# Fitting an antibody Fv to the UvrC GIY-YIG domain

The target, the GIY-YIG domain of UvrABC system protein C from Rickettsia prowazekii: ECSGVYKMLDVNKQVIYIGKAKILKKRLTNYIKSDLDNKTLRMISNTYFLEYIITNSEVEALLLEAQLIKKFQPKFNI

The starting antibody Fv: VH: EVQLVESGGGLVQPGGSLRLSCAASGYNFDFGSSHWVRQAPGKGLEWVARVFPFIGETSYNQKFKGRFTLSVDNSKNTAYLQMNSLRAEDTAVYYCARSRLLWWGQGTLVTVSS VL: DIQMTQSPSSLSASVGDRVTITCRSSQSLLYSDGNNYLHWYQQKPGKAPKLLIYTASNLLSGVPSRFSGSGSGTDFTLTISSLQPEDFATYFCSQMDLYTTTFGQGTKVEIK

Predicted structure:
């Protein structure tokens, strides 16, 4: 029910994707219930852990996401 | 540190029911799946079911669908496997496992015998 | 359903031996990203299984380098280059997709 940023981690706890959402639970649910393209299915197939950071606003989530993508350069982010 | 503790195993007669619990600590249930896997004495591993606790989505090995029901209580970080209409061939150690079968509990023995 | 078949069912070996276990899937596990979603587990008596190798050839952190995995598509191999006393165990291959998981029957590695 909150906006925020999430990190998808592989089996070695390496960050493989950074995303943001206005509603974290809804975004994460869509990764499982929706028909997904092949790239997204492979990302999910490599995901062993999820970490998230709740933010106070969508703007904070956007800025934090950009900062974390720069820091980790995850293989599934473009 | 993540720990998975199974409980609820024991001796039950054929046709009976049993509910297994898997309590997780040191980590909230998350996007990663929570699974039950069983192993009959001297036999291999057999996947039973999984749930994504954050959203409640379940999937079952069709062999057990209708007899076994997987549920979660997120407030207790606990997954449950309700087993009904038990048969002798259901005798096994039941493991819970998490994060795509990376972390495993130590298992709980279910014996179905008259 | 994807079926996983291991060979052999059991083997006897001595410390220092090279051991090879094979796993065949009924469908290709090779996806368009070039990865094979096949995993290897080790299980010692009375213990839960332990992940060794993920996506066919990747060694989990902390697993000794004498373990290696290879193969693609439907045919996969686990190799222990120089068997150690702690390696006597049962080994399982598995495939896991978003919805289901299947295991091979297991290969028991026993001391000769």
């Amino acid at each position: 029910e909150c906006s925020g940023v999430y990190k998808m981690l592989d089996v070695n706890k390496q960050v493989i994707y950074i995303g943001k959402a206005k509603i974290l639970k809804k975004r994460l649910t869509n990764y499982i219930k929706s028909d997904l393209d092949n790239k997204t299915l492979r990302m999910i197939s490599n995901t062993y852990f999820l970490e998230y950071i709740i933010t106070n606003s969508e703007v904070e989530a956007l800025l934090l996401e950009a900062q974390l993508i720069k820091k980790f350069q995850p293989k599934f982010n473009i | 540190e993540v720990q998975l503790v199974e409980s609820g195993g024991g001796l039950v007669q054929p046709g009976g029911s049993l509910r297994l619990s898997c309590a997780a600590s040191g980590y909230n249930f998350d996007f990663g799946s929570s699974h039950w896997v069983r192993q009959a004495p001297g036999k291999g591993l057999e996947w039973v079911a999984r749930v994504f606790p954050f959203i409640g989505e379940t999937s079952y090995n069709q062999k057990f669908k209708g007899r076994f029901t997987l549920s979660v209580d997120n407030s207790k970080n606990t997954a449950y496997l309700q087993m009904n209409s038990l048969r002798a061939e259901d005798t096994a150690v039941y493991y819970c496992a998490r994060s795509r079968l990376l972390w495993w509990g130590q298992g709980t023995l279910v014996t179905v015998s008259s | 359903d994807i079926q996983m078949t291991q060979s052999p069912s059991s083997l006897s070996a001595s410390v220092g031996d090279r051991v090879t276990i094979t796993c065949r899937s009924s469908q290709s596990l090779l996806y368009s990203d070039g990865n094979n979603y096949l995993h290897w587990y080790q299980q010692k008596p009375g213990k839960a299984p332990k992940l060794l190798i993920y996506t066919a050839s990747n060694l989990l952190s902390g697993v000794p380098s004498r373990f290696s995995g290879s193969g693609s598509g439907t045919d996969f191999t686990l190799t222990i280059s120089s068997l150690q006393p702690e390696d006597f165990a049962t080994y399982f291959c598995s495939q896991m997709d978003l919805y289901t998981t299947t295991f091979g029957q297991g290969t028991k590695v026993e001391i000769k």

The site combines a helical face, including target Leu28, Ile32 and Arg42, a strand from Tyr48 to Tyr52, and a loop from Val11 to Lys13. Every structure and binding outcome here is computed rather than measured.

Numbering is sequential along each chain. Antibody residues carry VH or VL; all others belong to the target. Each variant is compared with the parent sequence, the best design so far, and its mutations carry forward only if it improves on that parent.

## The helical face and its surroundings

What does VH Phe52→Leu + VL Ser32→Gln do?

Prediction: It gives a poorer predicted binder. In the parent, VH Phe52 rests on Ile32 and VL Ser32 grazes Asn38. The variant cannot be placed reliably, leaving the cause unclear.

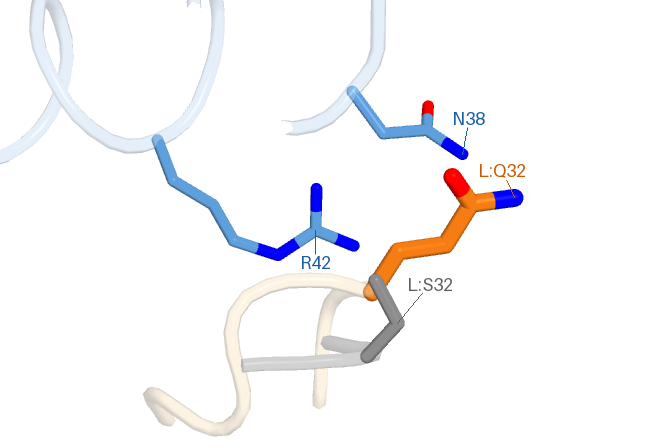
VL Ser32→Gln is overlaid on the parent pose near Asn38 and Arg42, with the old side chain gray, the new orange and target residues blue. Throughout, dashed lines are the polar contacts of just the one model drawn; only those that persist from model to model count as bonds in the text.

How does VH Phe52→Met + VL Tyr54→Phe fare?

Prediction: Predicted affinity is lower, with no dependable pose. The pair removes a ring lying against Ile32 and the hydroxyl of a tyrosine that hydrogen-bonds to Asn12. Either loss could matter.

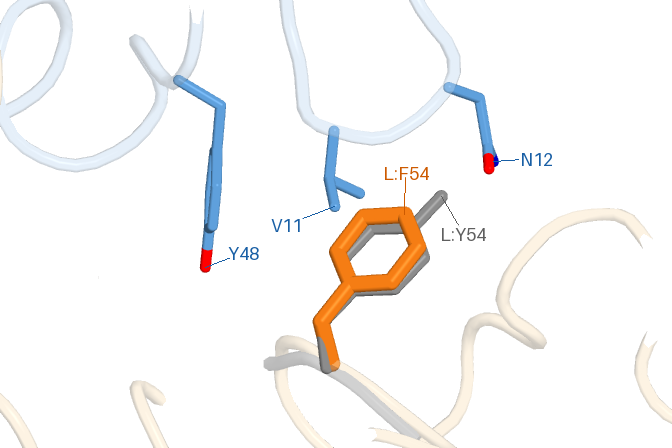
VL Tyr54→Phe is shown with Val11, Asn12 and Tyr48.

What about VH Ile55→Ala + VH Glu57→Ile?

Prediction: Predicted affinity is about the same. Alanine keeps Thr29 but loses Ile32, while the new isoleucine touches Ile32 and Lys33 without glutamate's salt bridge to Lys33. That bridge seems dispensable here.

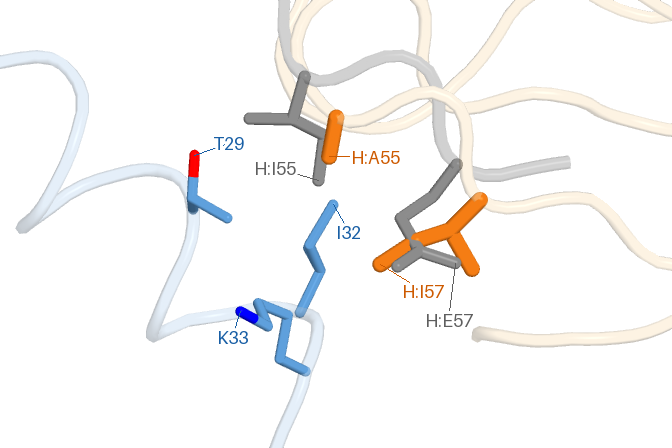
VH Ile55→Ala + VH Glu57→Ile appears with Thr29, Ile32 and Lys33.

## The strand opposite CDR-H1 and CDR-H3

What follows from VH Phe31→Met + VL Ser32→Lys?

Prediction: The variant is a comparable predicted binder. Methionine retains Leu28 and Leu50 but gives up the ring's contacts with target Tyr31, Ile32 and Ile44. Lysine settles against Asn38 and Leu41, perhaps compensating.

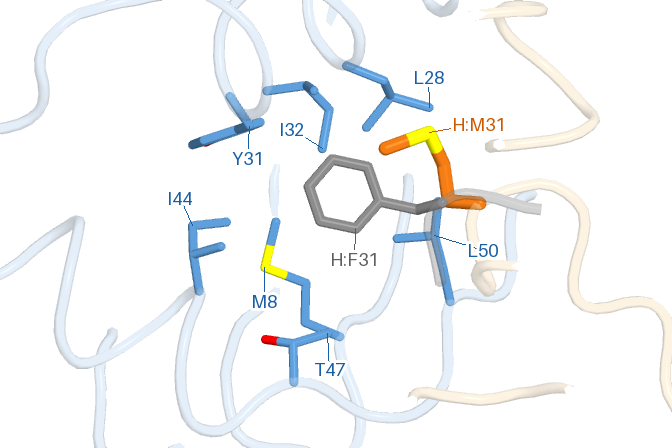
VH Phe31→Met is shown among target residues including Leu28, Tyr31, Ile32, Ile44 and Leu50.

And VH Phe31→Arg alone?

Prediction: This is a better predicted binder and becomes the parent sequence. Arginine leaves most of the ring's hydrophobic partners, lies against Leu50 and Tyr52, and forms a backbone-to-backbone hydrogen bond with Leu50. That bond needs no arginine side chain, so the benefit may come from how the loop settles against the strand.

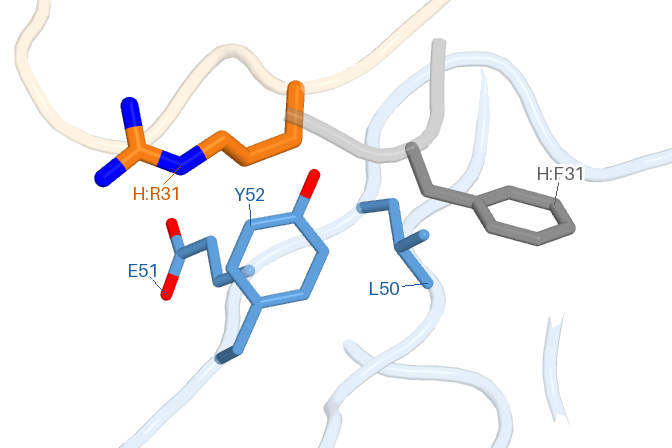
VH Phe31→Arg appears with Leu50, Glu51 and Tyr52, the old binder overlaid on the new pose.

How does VH Phe29→Trp + VL Tyr31→Met compare?

Prediction: Predicted affinity is essentially unchanged. Tryptophan loses phenylalanine's contact with Glu51, while methionine gains one with Leu41. VH Ser99 also loses its hydrogen bond to the Tyr48 backbone.

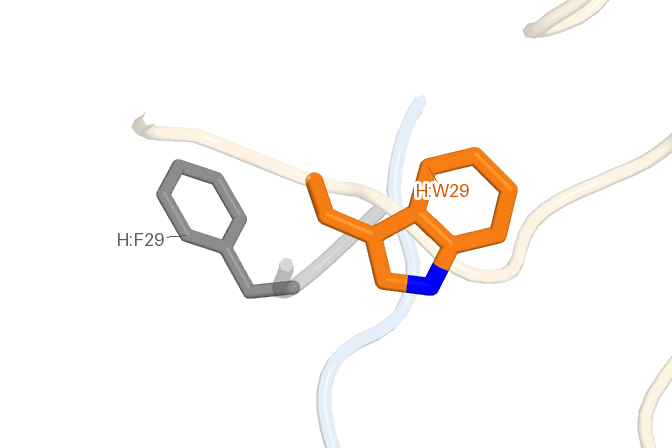
VH Phe29→Trp is shown with the old binder overlaid on the new pose and no target residue close enough to draw.

What happens with VH Ser99→Gly?

Prediction: Predicted affinity is much lower, and no reliable pose emerges. Serine bonds to the Tyr48 backbone and touches Phe49. The previous variant tolerates losing that bond, so reduced packing or glycine's flexibility may contribute.

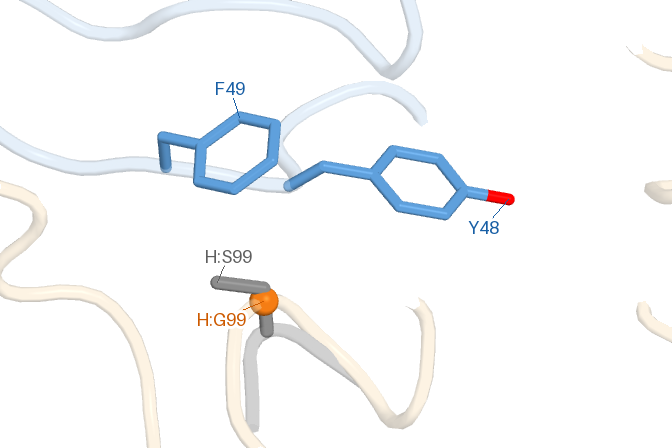
VH Ser99→Gly is shown beside Tyr48 and Phe49.

What about VH Phe29→Asn + VH Gly32→Met + VH Ser99→Gly?

Prediction: Predicted affinity is higher, and all three mutations carry forward. Asparagine keeps the Glu51 contact. Methionine spreads along Thr47 to Leu50, a stretch its predecessor only brushed, while VH Gly99 makes little contact. VH Tyr27 gains a hydrogen bond to Glu51, and VH Asp30 one to the Leu50 backbone. Methionine may replace the packing serine supplied, though no variant isolates it. A mutation that is costly alone can belong to a favorable combination.

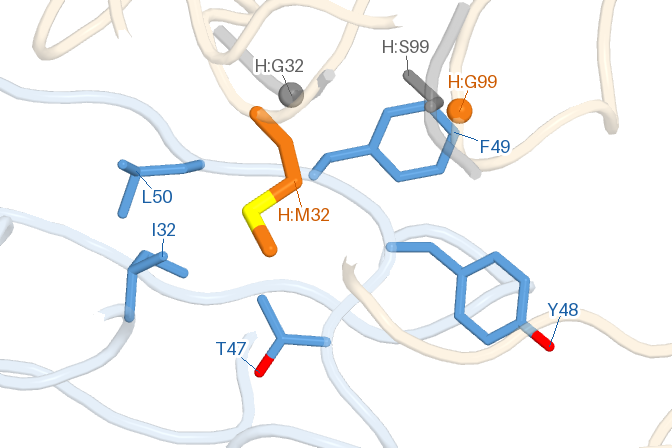
VH Gly32→Met + VH Ser99→Gly appears with Ile32 and Thr47 through Leu50.

## CDR-H3 and neighboring loops

What does VH Leu102→Pro + VL Leu29→Ile + VL Asp33→Asn do?

Prediction: It makes a far poorer predicted binder, with no trustworthy placement. In the parent, VH Leu102 meets Val11 and Phe49, VL Asp33 meets Arg42, and VL Leu29 has no steady partner. Proline may distort the loop, and asparagine removes a negative charge beside Arg42.

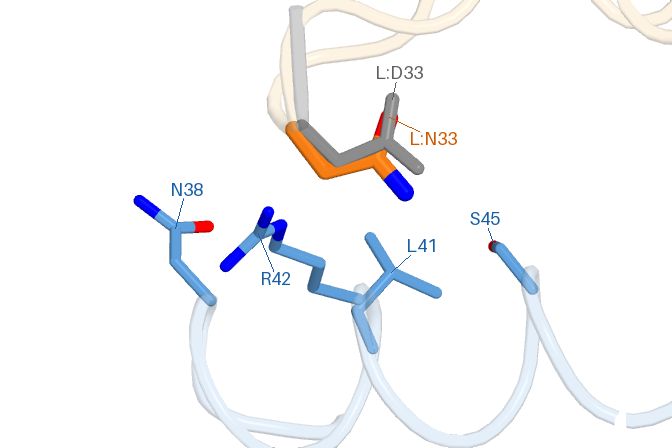
VL Asp33→Asn is overlaid on the parent pose near Asn38, Leu41, Arg42 and Ser45.

How does VH Phe52→Tyr + VH Leu102→Phe fare?

Prediction: Predicted affinity is far lower, and the pose is uncertain. The pair adds a hydroxyl near hydrophobic Ile32 and bulk near Val11 and Phe49; this variant cannot separate their effects.

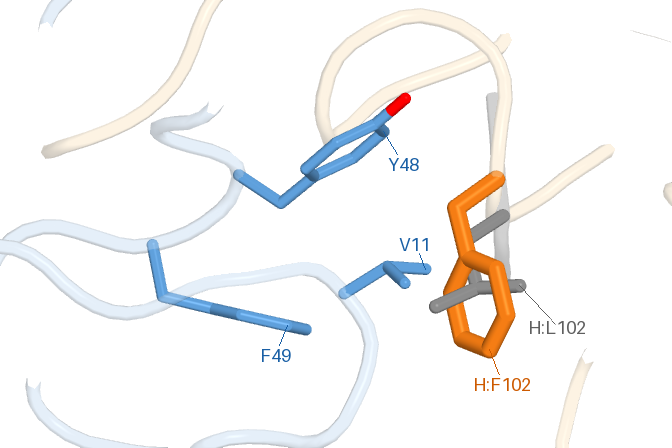
VH Leu102→Phe is shown with Val11, Tyr48 and Phe49.

And VH Phe52→Ile + VH Arg100→Tyr + VL Tyr99→Ser?

Prediction: The result is a poorer predicted binder that docks differently. Arginine's hydrogen bonds to the Ser45 and Thr47 backbones give way to tyrosine contacts with Leu63, Leu64 and Gln67. Both other positions lose Ile32, suggesting that the original pose has lost its anchors.

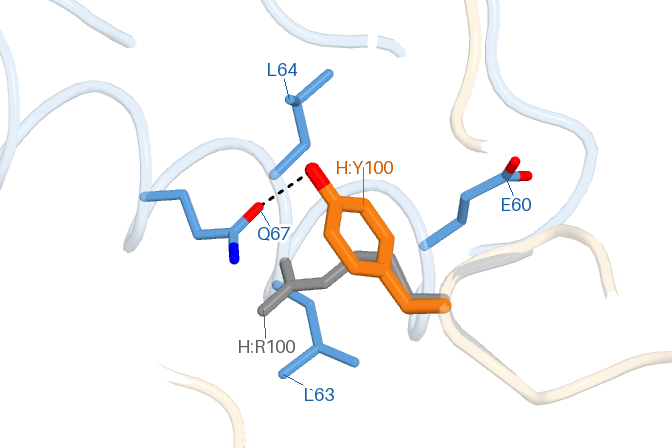
VH Arg100→Tyr appears with Glu60, Leu63, Leu64 and Gln67, the old binder overlaid on the new pose.

What comes of VH Asn29→Thr + VH Arg100→Asn?

Prediction: Predicted affinity is much lower, without a convincing pose. Asparagine is probably too short to reach the backbone groups that arginine bonds to, although threonine may also disturb the Glu51 contact.

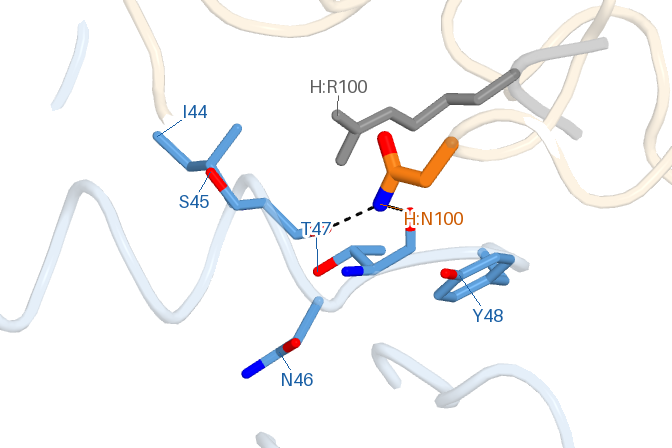
VH Arg100→Asn is shown with Ile44 through Tyr48.

What about VH Arg100→Gly + VL Ser32→Gly + VL Asp33→Ser?

Prediction: This is a much poorer predicted binder whose placement is unresolved. It removes both the side chain reaching Ser45 and Thr47 and the charge beside Arg42. Two new glycines may also loosen the loops.

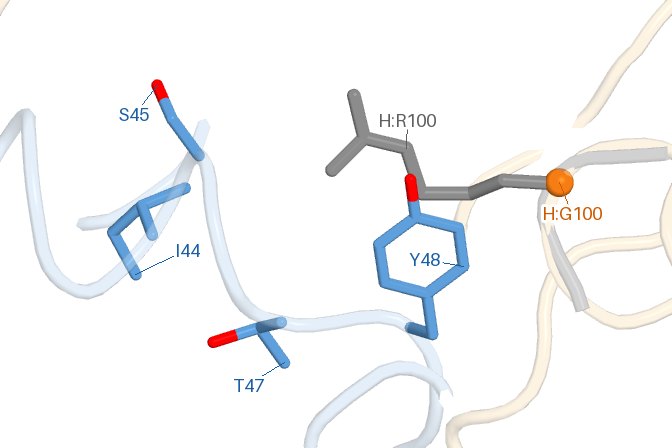
VH Arg100→Gly is overlaid on the parent pose near Ile44, Ser45, Thr47 and Tyr48.

## The hydrophobic patches and their rim

How does VH Met32→Ser + VH Phe54→Leu compare?

Prediction: Predicted affinity is far lower, with no reliable complex. The parent's methionine covers Thr47 to Leu50, and its phenylalanine spans Leu28, Ile32 and Leu50. Smaller side chains plausibly leave this surface underfilled.

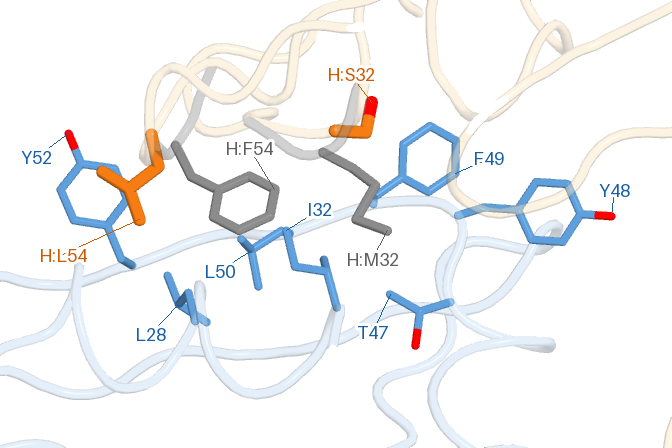
VH Met32→Ser + VH Phe54→Leu appears with Leu28, Ile32, Thr47 through Leu50, and Tyr52.

What does VH Tyr27→Arg + VL Leu60→Val do?

Prediction: It lowers predicted affinity. Tyrosine touches Lys13 and hydrogen-bonds to Glu51, whereas arginine brings a positive charge close to Lys13, probably causing repulsion. Valine loses a faint contact with Val11.

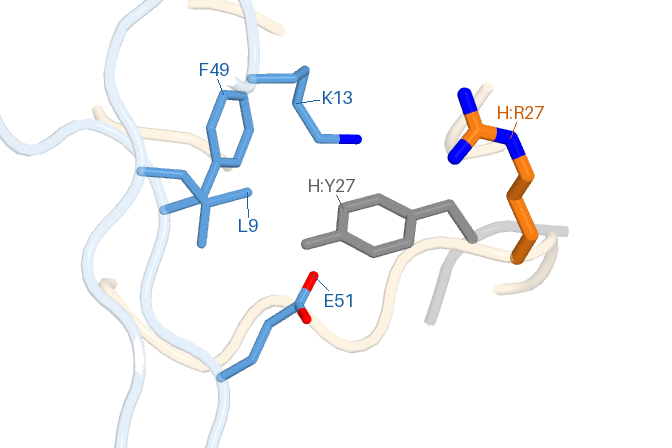
VH Tyr27→Arg is shown with Leu9, Lys13, Phe49 and Glu51.

And VH Ile55→Leu + VL Leu98→Glu?

Prediction: A far poorer predicted binder results, with no settled pose. In the parent, VH Ile55 touches Lys25 and Thr29, and VL Leu98 rests on Ile44. A charge against hydrophobic Ile44 is a plausible cost, though neither mutation is tested alone.

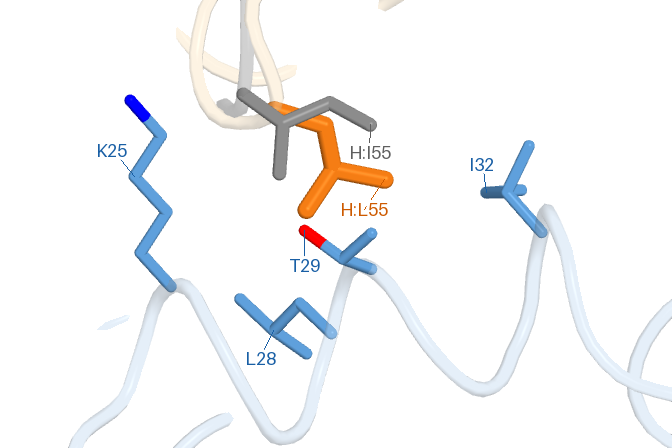
VH Ile55→Leu is overlaid on the parent pose near Lys25, Leu28, Thr29 and Ile32.

What happens with VH Arg100→Lys + VH Leu102→Phe?

Prediction: The pair gives a better predicted binder and becomes the parent sequence. Lysine, still long and positive, bonds to the backbones of Ile44 and Thr47 instead of Ser45 and Thr47. Phenylalanine keeps leucine's partners, Val11 and Phe49. Its acceptance here points toward VH Phe52→Tyr as the trouble in their earlier pairing.

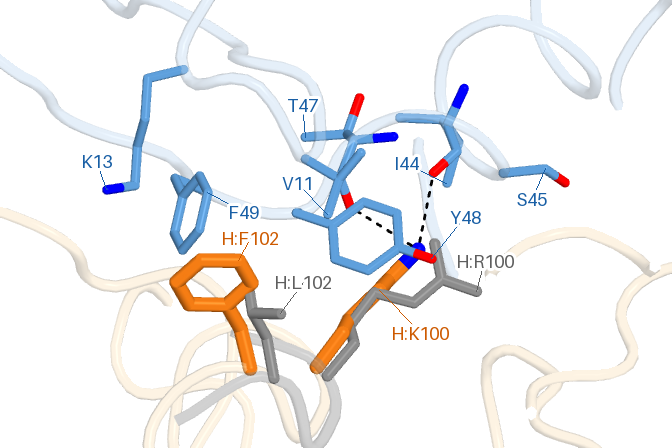
VH Arg100→Lys + VH Leu102→Phe appears with target residues including Val11, Ile44, Thr47, Tyr48 and Phe49.

How does VH Ile55→Val + VL Ser61→Arg fare?

Prediction: Predicted affinity is higher, and both mutations are kept. Valine retains Leu28 and Thr29 but releases Lys25 and Ile32, while VH Phe54 regains Ile32. Arginine, like serine, only skims Asn12. Valine may give the neighboring ring room, but the contacts do not clearly explain the gain.

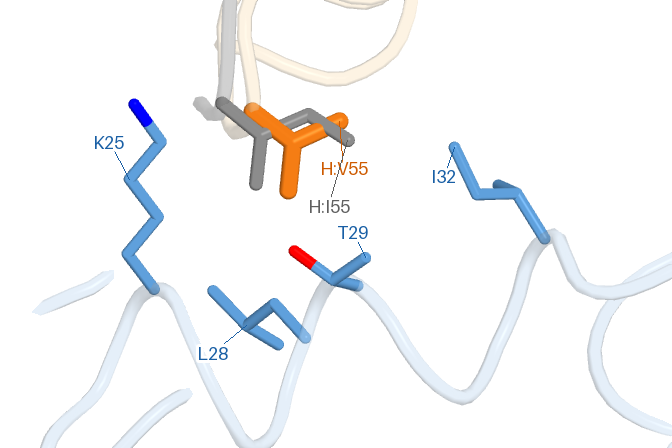
VH Ile55→Val is shown with Lys25, Leu28, Thr29 and Ile32.

## The whole interface

This last variant is the best overall and a far better predicted binder than the start, although confidence in its modelled interface is moderate. It carries VH Asn29, Arg31, Met32, Val55, Gly99, Lys100 and Phe102, together with VL Arg61.

The final sequence: VH: EVQLVESGGGLVQPGGSLRLSCAASGYNNDRMSSHWVRQAPGKGLEWVARVFPFVGETSYNQKFKGRFTLSVDNSKNTAYLQMNSLRAEDTAVYYCARGKLFWWGQGTLVTVSS VL: DIQMTQSPSSLSASVGDRVTITCRSSQSLLYSDGNNYLHWYQQKPGKAPKLLIYTASNLLRGVPSRFSGSGSGTDFTLTISSLQPEDFATYFCSQMDLYTTTFGQGTKVEIK

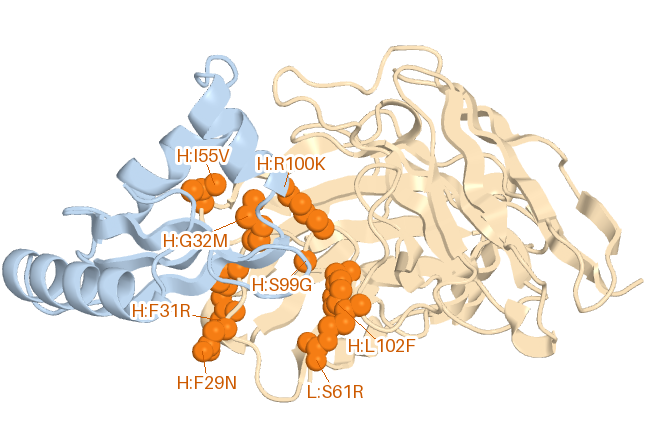
The final complex shows the target in pale blue, the binder in pale orange and side chains that differ from the start as orange spheres.

The predictions favor a binder that hydrogen-bonds to the target's backbone and covers the hydrophobic surface beside it. VH Asp30 and VH Arg31 bond to Leu50, while a long, positive side chain at VH 100 reaches Ile44 and Thr47. Nonpolar packing comes from VH Met32 along the strand, rings at VH 52 and 54 around Ile32, compact VH Val55 on the helix, VH Phe102 against Val11 and Phe49, and VL Leu98 on Ile44.

They disfavor replacing VH Phe52, short or aromatic residues at VH 100, proline at VH 102, positive charge at VH 27, negative charge at VL 98, and shrinking VH 32 and 54 together. Most of these lessons come from combined mutations, so individual blame remains an inference. Glycine at VH 99 is favored only alongside the CDR-H1 changes that add packing on the strand.